# Matching a mixed hydrophobic and charged site on an Imm26 family protein with a nanobody

The site considered here poses a mixed chemical problem. Exposed hydrophobic side chains lie close to several lysines and an aspartate, so a binder has to cover nonpolar surface while answering charges of both signs. The target was an Imm26 family immunity protein from Flavobacteriaceae, and the binder was a nanobody. Every structure and every verdict on binding below was computed; none has been tested at the bench.

Target sequence: MKGNDNYKGILKAGDIFCIPLFIDPKEKATKSYTRVKYPEDKQYAFGRFIEDRAGGGVLVEVFEKTMTLKDYNQDLVKESGRLFPPVTTSGLEFTKKRWRLVSSDQDYDKINDSDYKQINLVIGTYDDLRVKNLYANKETEISEKEAEQYEAWKVWQPNQLEKRIIKELFVN

Starting nanobody: DVQLVESGGGLVQPGGSLRLSCAASESDISTDIIAWYRQGPGEQRELVAVIYSDGSAYYADSVKGRFTISRDNAKNMVYLLMSNLRPEDTAVYYCNRLLEGPWGQGTQVTVSS

In silico complex, binder last:
């Protein structure tokens, strides 16, 4: 199954979105963030939408650089590199307006810009682990030890992904 | 940008406890996410604990079950209660608003075996 470069008409491949880590995603079980004010002088994390994998989630990558919206610079964010290999997550935070589009890249090419040929995700459980290369659309059996080097193909709940981002930002 | 001030560090034996304090004198932190970090000798700084405005908390695996982060919004304070301390907890401890610099001087915690 090929990925779709559009998500519900609200994101296109290469779009960069901000992540307001300073707002607790669990607070008050918010249905929509549209009315929430996003201050321009606080630090945000940033991600890029790569493609929609339908029931397999939305494929995204998260960048190392944080910035205020006031000082936002797309090139500095993109040049900072990834916190971790691309992952799949729910698209719900985009529709709730918690993760908000900040810039687009008309020249985005997922092969060159997101290293798409090297995106491998682990499928299965201990006695039947496989790695899927998304570009080749090919699955190969692997050991548990080999699987440790790859991301699992699980649809990260957005709050869990944000907690991972917080943890990873301060390791470096 | 108001720097937060850490206090409460000291020398303690393994298995002991300390409570660190994080204060701001000139800004209200009651709606901010406050985090504790630590940096051991020759190590990178690492996140230890996070507390949200509603009191919910997140902990690094290395301290979960031993450390408790809390806040008292009326006093404009955040605390880190450290229990069952180990030599590997030796570090300078810093508090800050999540993702914000600059860092304060921190407070030294030394757990001697």
């Amino acid at each position: 199954m090929k990925g779709n470069d559009n998500y519900k008409g609200i994101l296109k491949a290469g779009d960069i979105f901000c992540i307001p880590l300073f707002i607790d995603p669990k607070e008050k079980a918010t249905k929509s963030y549209t009315r929430v004010k996003y201050p321009e002088d606080k630090q945000y994390a940033f991600g890029r939408f790569i493609e929609d994998r339908a029931g397999g989630g939305v494929l995204v990558e998260v960048f190392e650089k944080t910035m205020t919206l006031k000082d936002y610079n797309q090139d500095l964010v993109k040049e900072s590199g990834r916190l971790f290999p691309p992952v799949t997550t729910s698209g719900l935070e985009f529709t709730k307006k918690r993760w908000r589009l900040v810039s687009s890249d008309q020249d985005y090419d997922k092969i060159n810009d997101s290293d798409y040929k090297q995106i491998n995700l682990v499928i299965g459980t201990y006695d039947d682990l496989r790695v899927k290369n998304l570009y080749a659309n090919k699955e190969t059996e692997i050991s548990e030890k080999e699987a440790e080097q790859y991301e699992a193909w699980k649809v990260w709940q957005p709050n869990q992904l944000e907690k991972r981002i917080i943890k990873e930002l301060f390791v470096n | 940008d108001v720097q937060l001030v850490e206090s409460g560090g000291g020398l303690v034996q393994p298995g002991g406890s300390l409570r660190l304090s994080c204060a701001a004198s000139e800004s209200d932190i009651s709606t901010d996410i406050i985090a504790w970090y630590r940096q051991g000798p020759g190590e990178q700084r690492e996140l230890v604990a996070v507390i949200y405005s509603d009191g919910s908390a997140y902990y690094a695996d290395s301290v979960k079950g031993r450390f408790t982060i809390s806040r008292d919004n009326a006093k404009n304070m955040v605390y880190l209660l450290m229990s069952n301390l180990r030599p590997e907890d030796t570090a300078v401890y810093y508090c800050n608003r999540l993702l914000e610099g600059p860092w304060g001087q921190g407070t030294q915690v030394t757990v001697s075996s």

Numbering runs sequentially along each chain, not by an antibody scheme. In the starting model, binder Leu98 and Leu99 in CDR3 covered the target's Leu21 and Ile166, with Leu99 also reaching Phe170. Binder Asp32 in CDR1 paired with the target's Lys42, and CDR2 lay near the target's Asp24. Each round altered one or two residues of the current best design, called the template.

## CDR2 over the acidic loop, and its CDR3 neighbor

Round 1 tested Y52V/D54K in CDR2. Tyr52 had packed against the target's Asp24, while Asp54 had sat unfavorably close to that same acid. In the event of Y52V/D54K, affinity for the target was predicted to decrease, and the template was kept. Neither new side chain could be placed with confidence, so the contacts did not explain why a lysine near Asp24 failed to help.

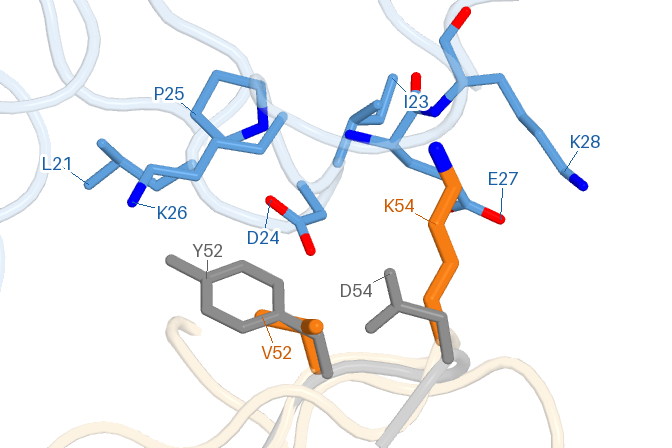
Y52V/D54K laid onto the earlier pose, with the old side chains in gray, the new ones in orange and target residues including Asp24 and Lys26 in blue. These views use one predicted model apiece and draw its polar contacts as dashes; the text goes by what most predictions agree on, which may be fewer bonds.

Round 2 combined Y52F in CDR2 with L99M in CDR3. Tyr52 still packed on the target's Asp24, and Leu99 touched its Leu21, Gln43, Leu169 and Phe170. Effect on affinity, Y52F/L99M: predicted to be strongly beneficial, which made this the new template. The pose shifted. Phe52 now packed on the target's Lys163 and Ile166, Asp54 formed a salt bridge with Lys163, and Ser56 hydrogen-bonded to it. Exchanging a like-charge clash for an opposite-charge pair probably helped, but the two mutations were not separated.

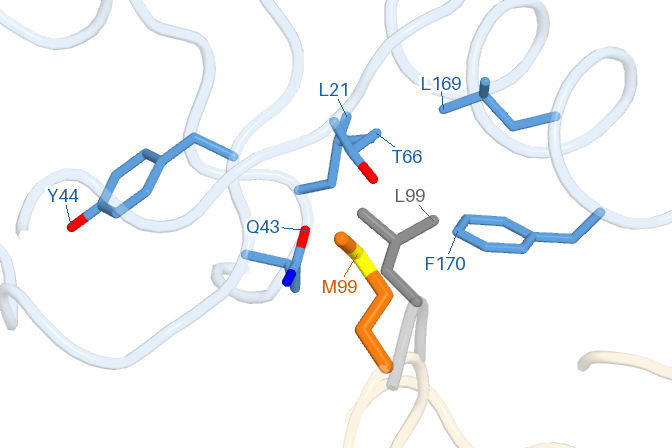
L99M beside the target's Leu21, Gln43 and Phe170.

Round 3 tested F52W/S53N in CDR2. Phe52 had covered the target's Lys163 and Ile166; Ser53 had held its Asp24 through hydrogen bonds from both backbone and side chain. With F52W/S53N, the binder appeared, by prediction, to bind the target far less tightly, and the template stood. Trp52 kept only Lys163, Asn53 merely grazed Asp24, and the Asp54 salt bridge disappeared as the pose moved. The bulkier indole may have fitted poorly, though either mutation could have been responsible.

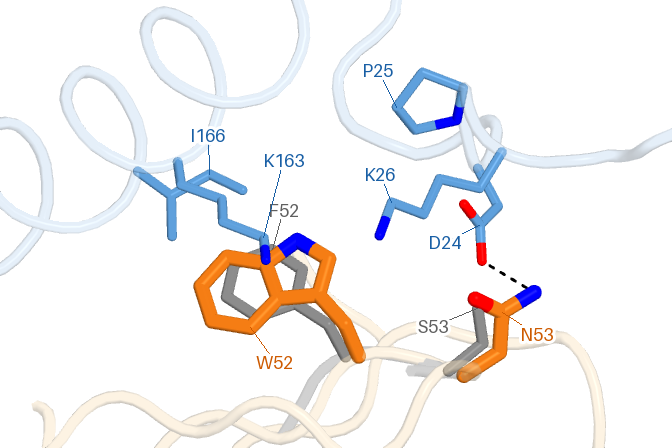
F52W/S53N near the target's Asp24, Lys163 and Ile166.

## The CDR3 tip and the CDR2 turn

Round 4 tested E100M, at the CDR3 tip, where Glu100 had formed a salt bridge with the target's Lys42. Carrying E100M, the binder was predicted to form an interaction that roughly matched that of the template, which was retained. Met100 packed on the target's Phe22 and on Lys42. The lost charge pair was probably offset by the new nonpolar contact.

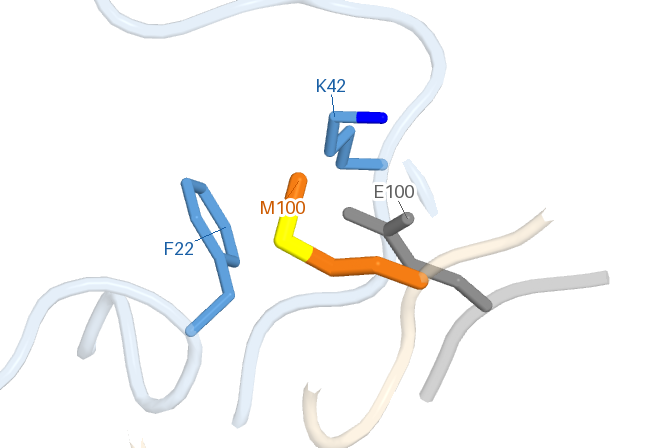
E100M beside the target's Phe22 and Lys42.

Round 5 joined Y58W in CDR2 to M99Y in CDR3. Tyr58 had packed on the target's Lys163, Lys167 and Val171, and Met99 on its Leu21, Gln43 and Phe170. Probably, Y58W/M99Y would leave the binder binding the target far less tightly, so the template did not change. Neither new ring had a reliable modelled position. The contacts therefore gave no reason, and the loss could not be assigned to one mutation.

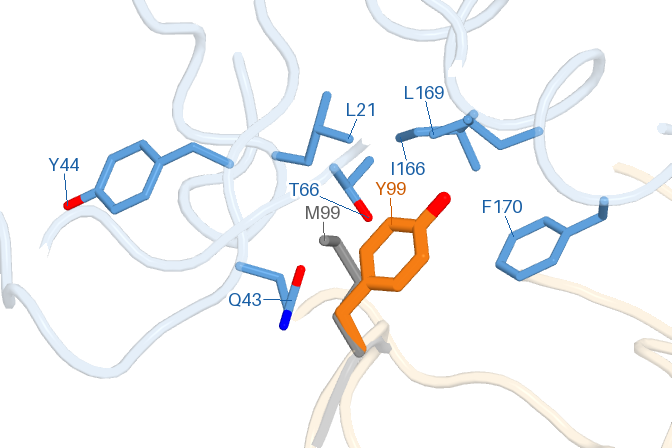
M99Y near the target's Leu21, Gln43 and Phe170.

Round 6 tested S53P alone, in the CDR2 turn, where Ser53 made its backbone and side-chain hydrogen bonds to the target's Asp24. In the event of S53P, affinity for the target was predicted to decrease greatly, and the template remained in place. Pro53 still packed on Asp24, but both hydrogen bonds were gone. Since proline's side chain has no polar group, it probably left this acid poorly satisfied.

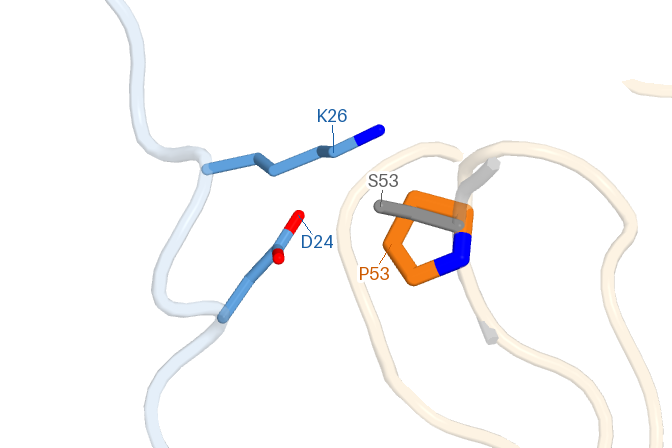
S53P beside the target's Asp24 and Lys26.

## The outer CDR2 strand and the residues around it

Round 7 paired Y59K in CDR2 with L98I in CDR3. Tyr59 had only grazed the target's Val171, whereas Leu98 had packed on its Ile166 and Phe170. Effect on affinity, Y59K/L98I: predicted to be detrimental, with the template unchanged. Lys59 made no steady contact, and Ile98 kept both of its partners. Nearby, binder Tyr58 lost its packing on the target's Lys163. Which mutation mattered was unclear from this pair.

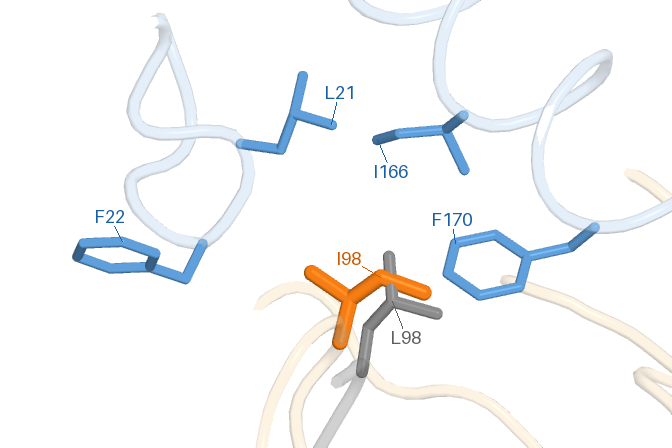
L98I beside the target's Ile166 and Phe170.

Round 8 tested Y58H alone, in CDR2, where Tyr58 lay across the target's Lys163, Lys167 and Val171. With Y58H, the binder appeared, by prediction, to bind the target less tightly, and the template was kept. His58 hydrogen-bonded to the backbone of the target's Lys163 and still packed on Lys167, but it no longer covered Val171. The smaller, more polar ring probably gave up useful nonpolar contact.

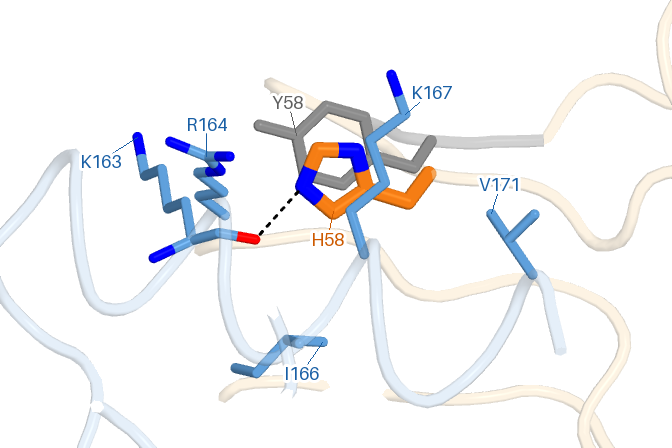
Y58H near the target's Lys163, Lys167 and Val171.

Round 9 tested V50L, at the start of CDR2, where Val50 had made only a faint contact with the target's Val171. Carrying V50L, the binder was predicted to form a stronger interaction than the template, and it became the new template. Leu50 packed properly on Val171, and binder Phe52 added a contact with the target's Pro25. The slightly larger side chain probably filled space that valine had left open.

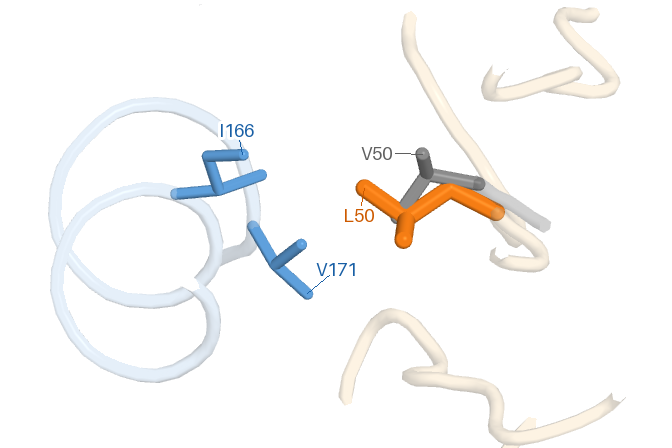
V50L beside the target's Ile166 and Val171.

Round 10 tested S53K/D54Y in CDR2. Ser53 had hydrogen-bonded to the target's Asp24, and Asp54 had formed the salt bridge with its Lys163. Probably, S53K/D54Y would leave the binder binding the target less tightly, so the template stood. Lys53 barely met the target's Asp24 and Glu27. Tyr54 packed on both and made a backbone hydrogen bond to Asp24. The pose shifted, however, and binder Leu50 lost the target's Val171. Removing the negative charge opposite Lys163 was probably costly, although the two changes remained entangled.

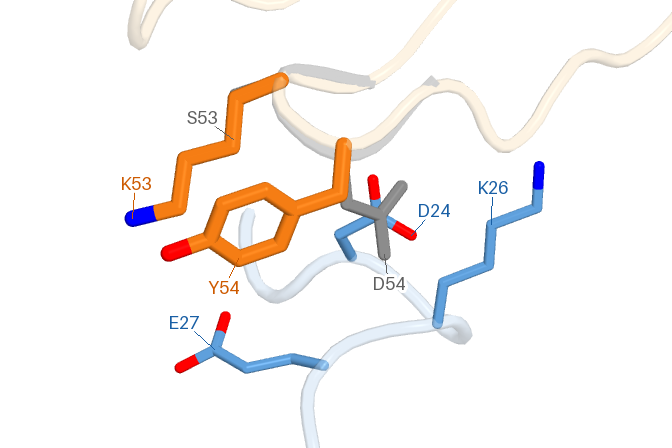
S53K/D54Y near the target's Asp24 and Glu27, with the old binder laid onto the new pose.

## The CDR3 leucines and the lysine contacts

Round 11 tested L98I by itself, in CDR3, where Leu98 packed on the target's Ile166 and Phe170. In the event of L98I, affinity for the target was predicted to decrease, and the template was retained. Ile98 kept Phe170 but lost Ile166, and binder Phe52 lost the target's Pro25. Because the two side chains are equal in size and hydrophobicity, the branched shape of isoleucine was the likelier cause.

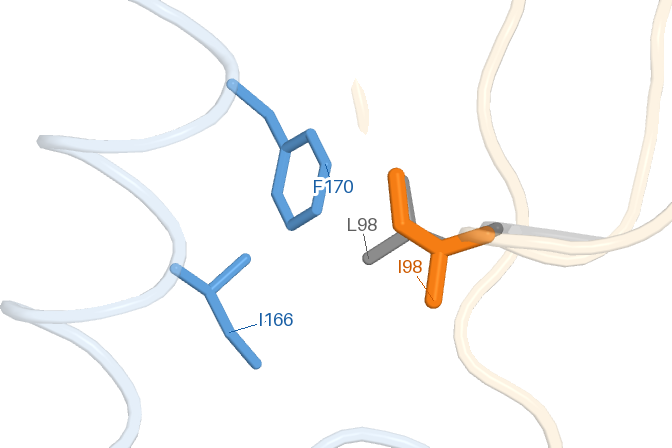
L98I beside the target's Ile166 and Phe170.

Round 12 combined S56Q in CDR2 with E100M in CDR3. Ser56 had hydrogen-bonded to the target's Lys163, while Glu100 had no steady contact in this template. Effect on affinity, S56Q/E100M: predicted to be beneficial, giving a new template. Gln56 kept the hydrogen bond and also packed on Lys163; Met100 made only light contact with the target's Phe22 and Lys42. The longer glutamine probably covered more of the lysine, but the pair was not tested apart here.

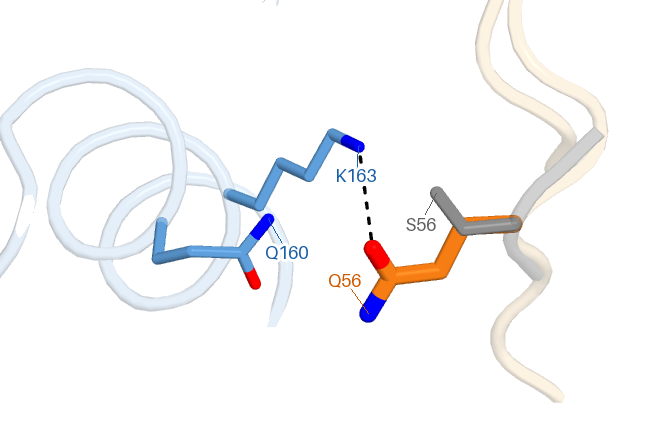
S56Q beside the target's Gln160 and Lys163.

Round 13 joined T31D in CDR1 to M99L in CDR3. Thr31 had only skimmed the target's Asp24 and Lys26, and Met99 had packed on its Gln43 and Phe170. With T31D/M99L, the binder appeared, by prediction, to bind the target more tightly, and the double mutant became the template. Asp31 packed on the target's Lys26 and formed a salt bridge with it, while Leu99 packed on Leu21 and Phe170. The new charge pair was a plausible contributor, but credit could not be divided.

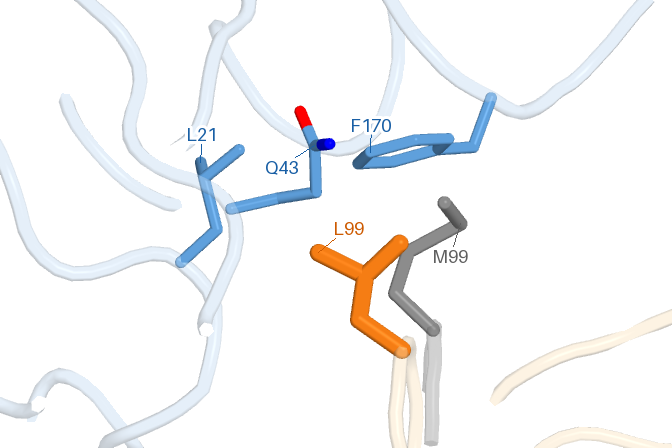
M99L near the target's Leu21, Gln43 and Phe170.

## CDR1, the aromatic pair in CDR2 and the CDR3 core

Round 14 tested I33A in CDR1 with Y58I in CDR2. Ile33 had packed on the target's Asp24, and Tyr58 on its Lys163, Lys167 and Val171. Carrying I33A/Y58I, the binder was predicted to form a far weaker interaction than the template, which stayed in place. Ala33 barely met Asp24, Ile58 lost Lys163, and binder Leu50 lost the target's Val171. Both replacements removed bulk, so lost coverage was the probable cause, with the shares unknown.

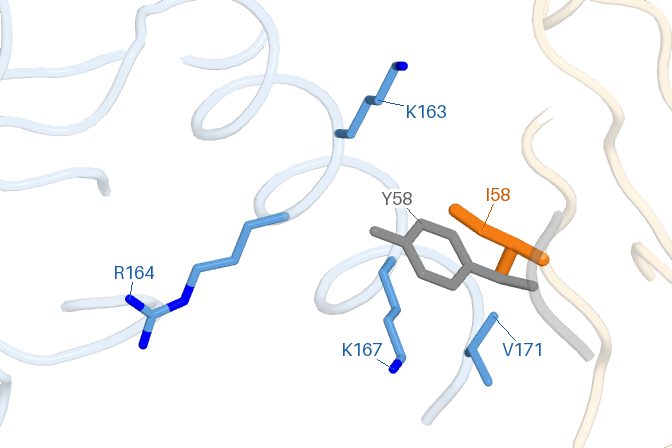
Y58I near the target's Lys163, Lys167 and Val171.

Round 15 tested F52Y alone, in CDR2, where Phe52 packed on the target's Pro25, Lys163 and Ile166. Probably, F52Y would leave the binder binding the target far less tightly, and the template did not change. Tyr52 kept Lys163 and Ile166 but lost Pro25. The added hydroxyl was probably unwelcome in these largely nonpolar surroundings.

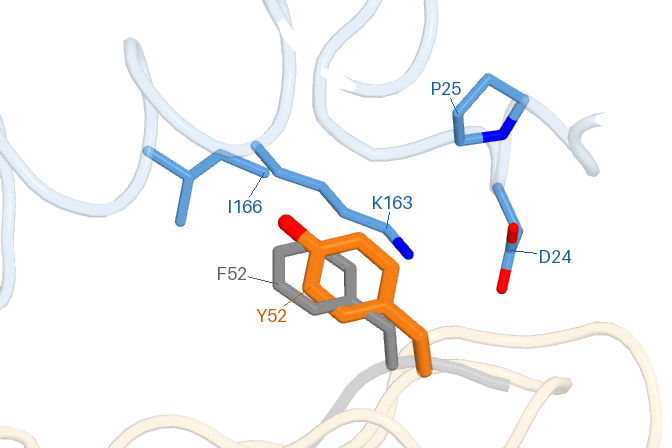
F52Y beside the target's Pro25, Lys163 and Ile166.

Round 16 tested L99W alone, in CDR3, where Leu99 packed on the target's Leu21 and Phe170. In the event of L99W, affinity for the target was predicted to decrease greatly, so the template was kept. Trp99 touched Leu21 and Gln43 but lost Phe170, and binder Leu98 lost Phe170 as well. The indole was probably too large for this position.

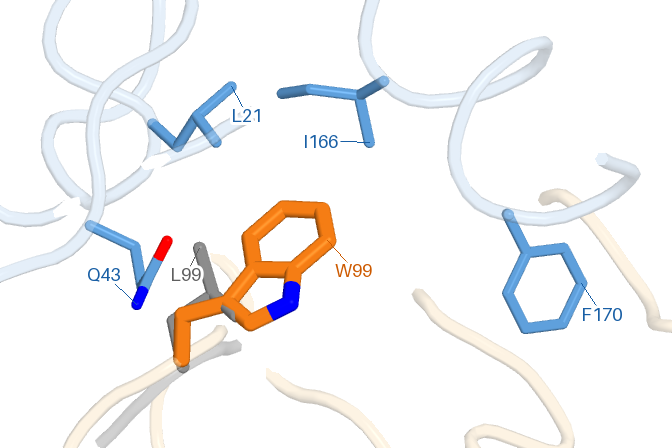
L99W near the target's Leu21, Gln43 and Phe170.

Round 17 combined D31G in CDR1 with Y58I in CDR2. Asp31 had formed the salt bridge with the target's Lys26, and Tyr58 had covered its Lys163, Lys167 and Val171. Effect on affinity, D31G/Y58I: predicted to be strongly detrimental, and the template remained. Gly31 only brushed the target's Asp24 and Lys26, while Ile58 again lost Lys163. Glycine has no side chain to answer the lysine's charge, which probably contributed, but Y58I could have done as much.

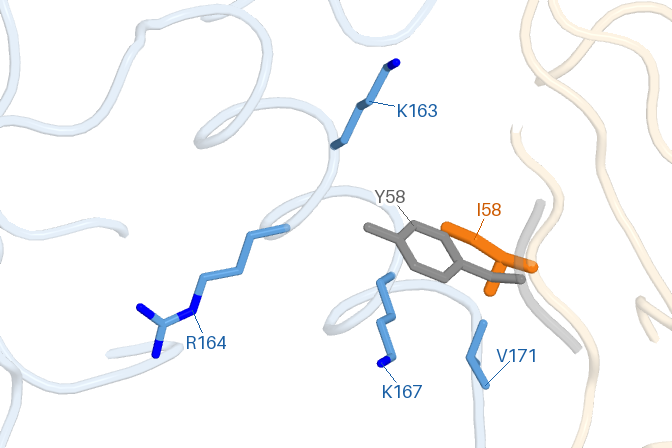
Y58I beside the target's Lys163, Lys167 and Val171.

Round 18 tested D31E in CDR1 with Y59F in CDR2. Asp31 had both packed on and paired with the target's Lys26, and Tyr59 had made a marginal contact with Val171. With D31E/Y59F, the binder appeared, by prediction, to bind the target about as tightly, and the template was retained. Glu31 kept the salt bridge but not the packing, and Phe59 touched Val171 as lightly as before. The preserved negative charge probably explained much of the similarity.

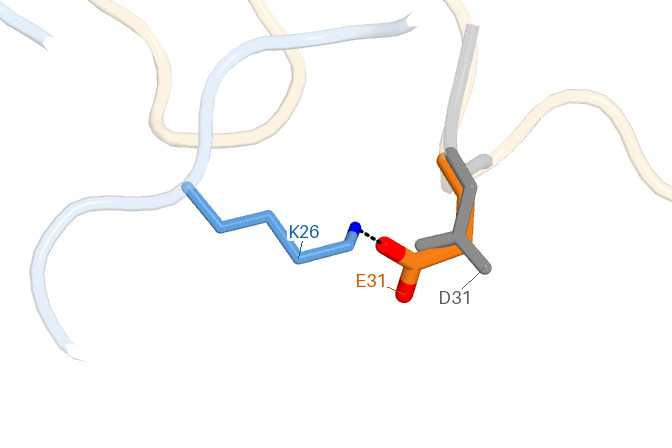
D31E beside the target's Lys26.

The best design overall was therefore the one from round 13. It differed from the starting nanobody by T31D, V50L, Y52F, S56Q and E100M, with position 99 returned to leucine, and its predicted affinity was far better than the start's.

Final nanobody: DVQLVESGGGLVQPGGSLRLSCAASESDISDDIIAWYRQGPGEQRELVALIFSDGQAYYADSVKGRFTISRDNAKNMVYLLMSNLRPEDTAVYYCNRLLMGPWGQGTQVTVSS

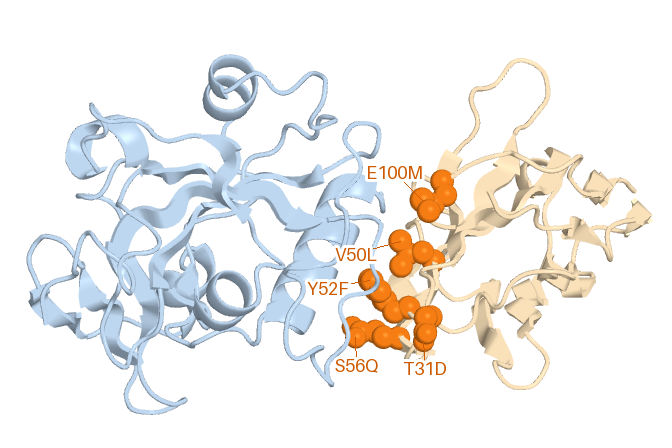
The whole final complex, with the target in pale blue, the binder in pale orange and the side chains that differ from the start as orange spheres.

## What this target wants from a binder

The predictions favored a nonpolar core framed by matched charges. At binder position 52, they favored phenylalanine: tyrosine was much worse when tested alone, and tryptophan and valine failed in pairs. Leucine was preferred at 98, where isoleucine lost on its own, and at 50, where it reached the target's Val171. Position 99 suited a flexible, medium-sized nonpolar side chain. Tryptophan was much worse there, while leucine and methionine were never compared in isolation.

Around that core, the predictions favored Ser53 for its hydrogen bonds to the target's Asp24, and proline was a clear liability. Asp54 appeared valuable opposite Lys163, and an acid at 31 opposite Lys26, though both were tested only in pairs. Glutamine at 56 was promising for Lys163, with the same caveat. Tyr58 was best left alone: histidine was worse by itself, and isoleucine and tryptophan accompanied large losses. Ile33 probably deserved to keep its bulk.

Position 100 tolerated either glutamate or methionine, and 59 seemed to matter little so long as it stayed aromatic. The predictions thus advised against adding polarity at 52, oversized rings at 99, or changes that removed the acids facing the target's lysines.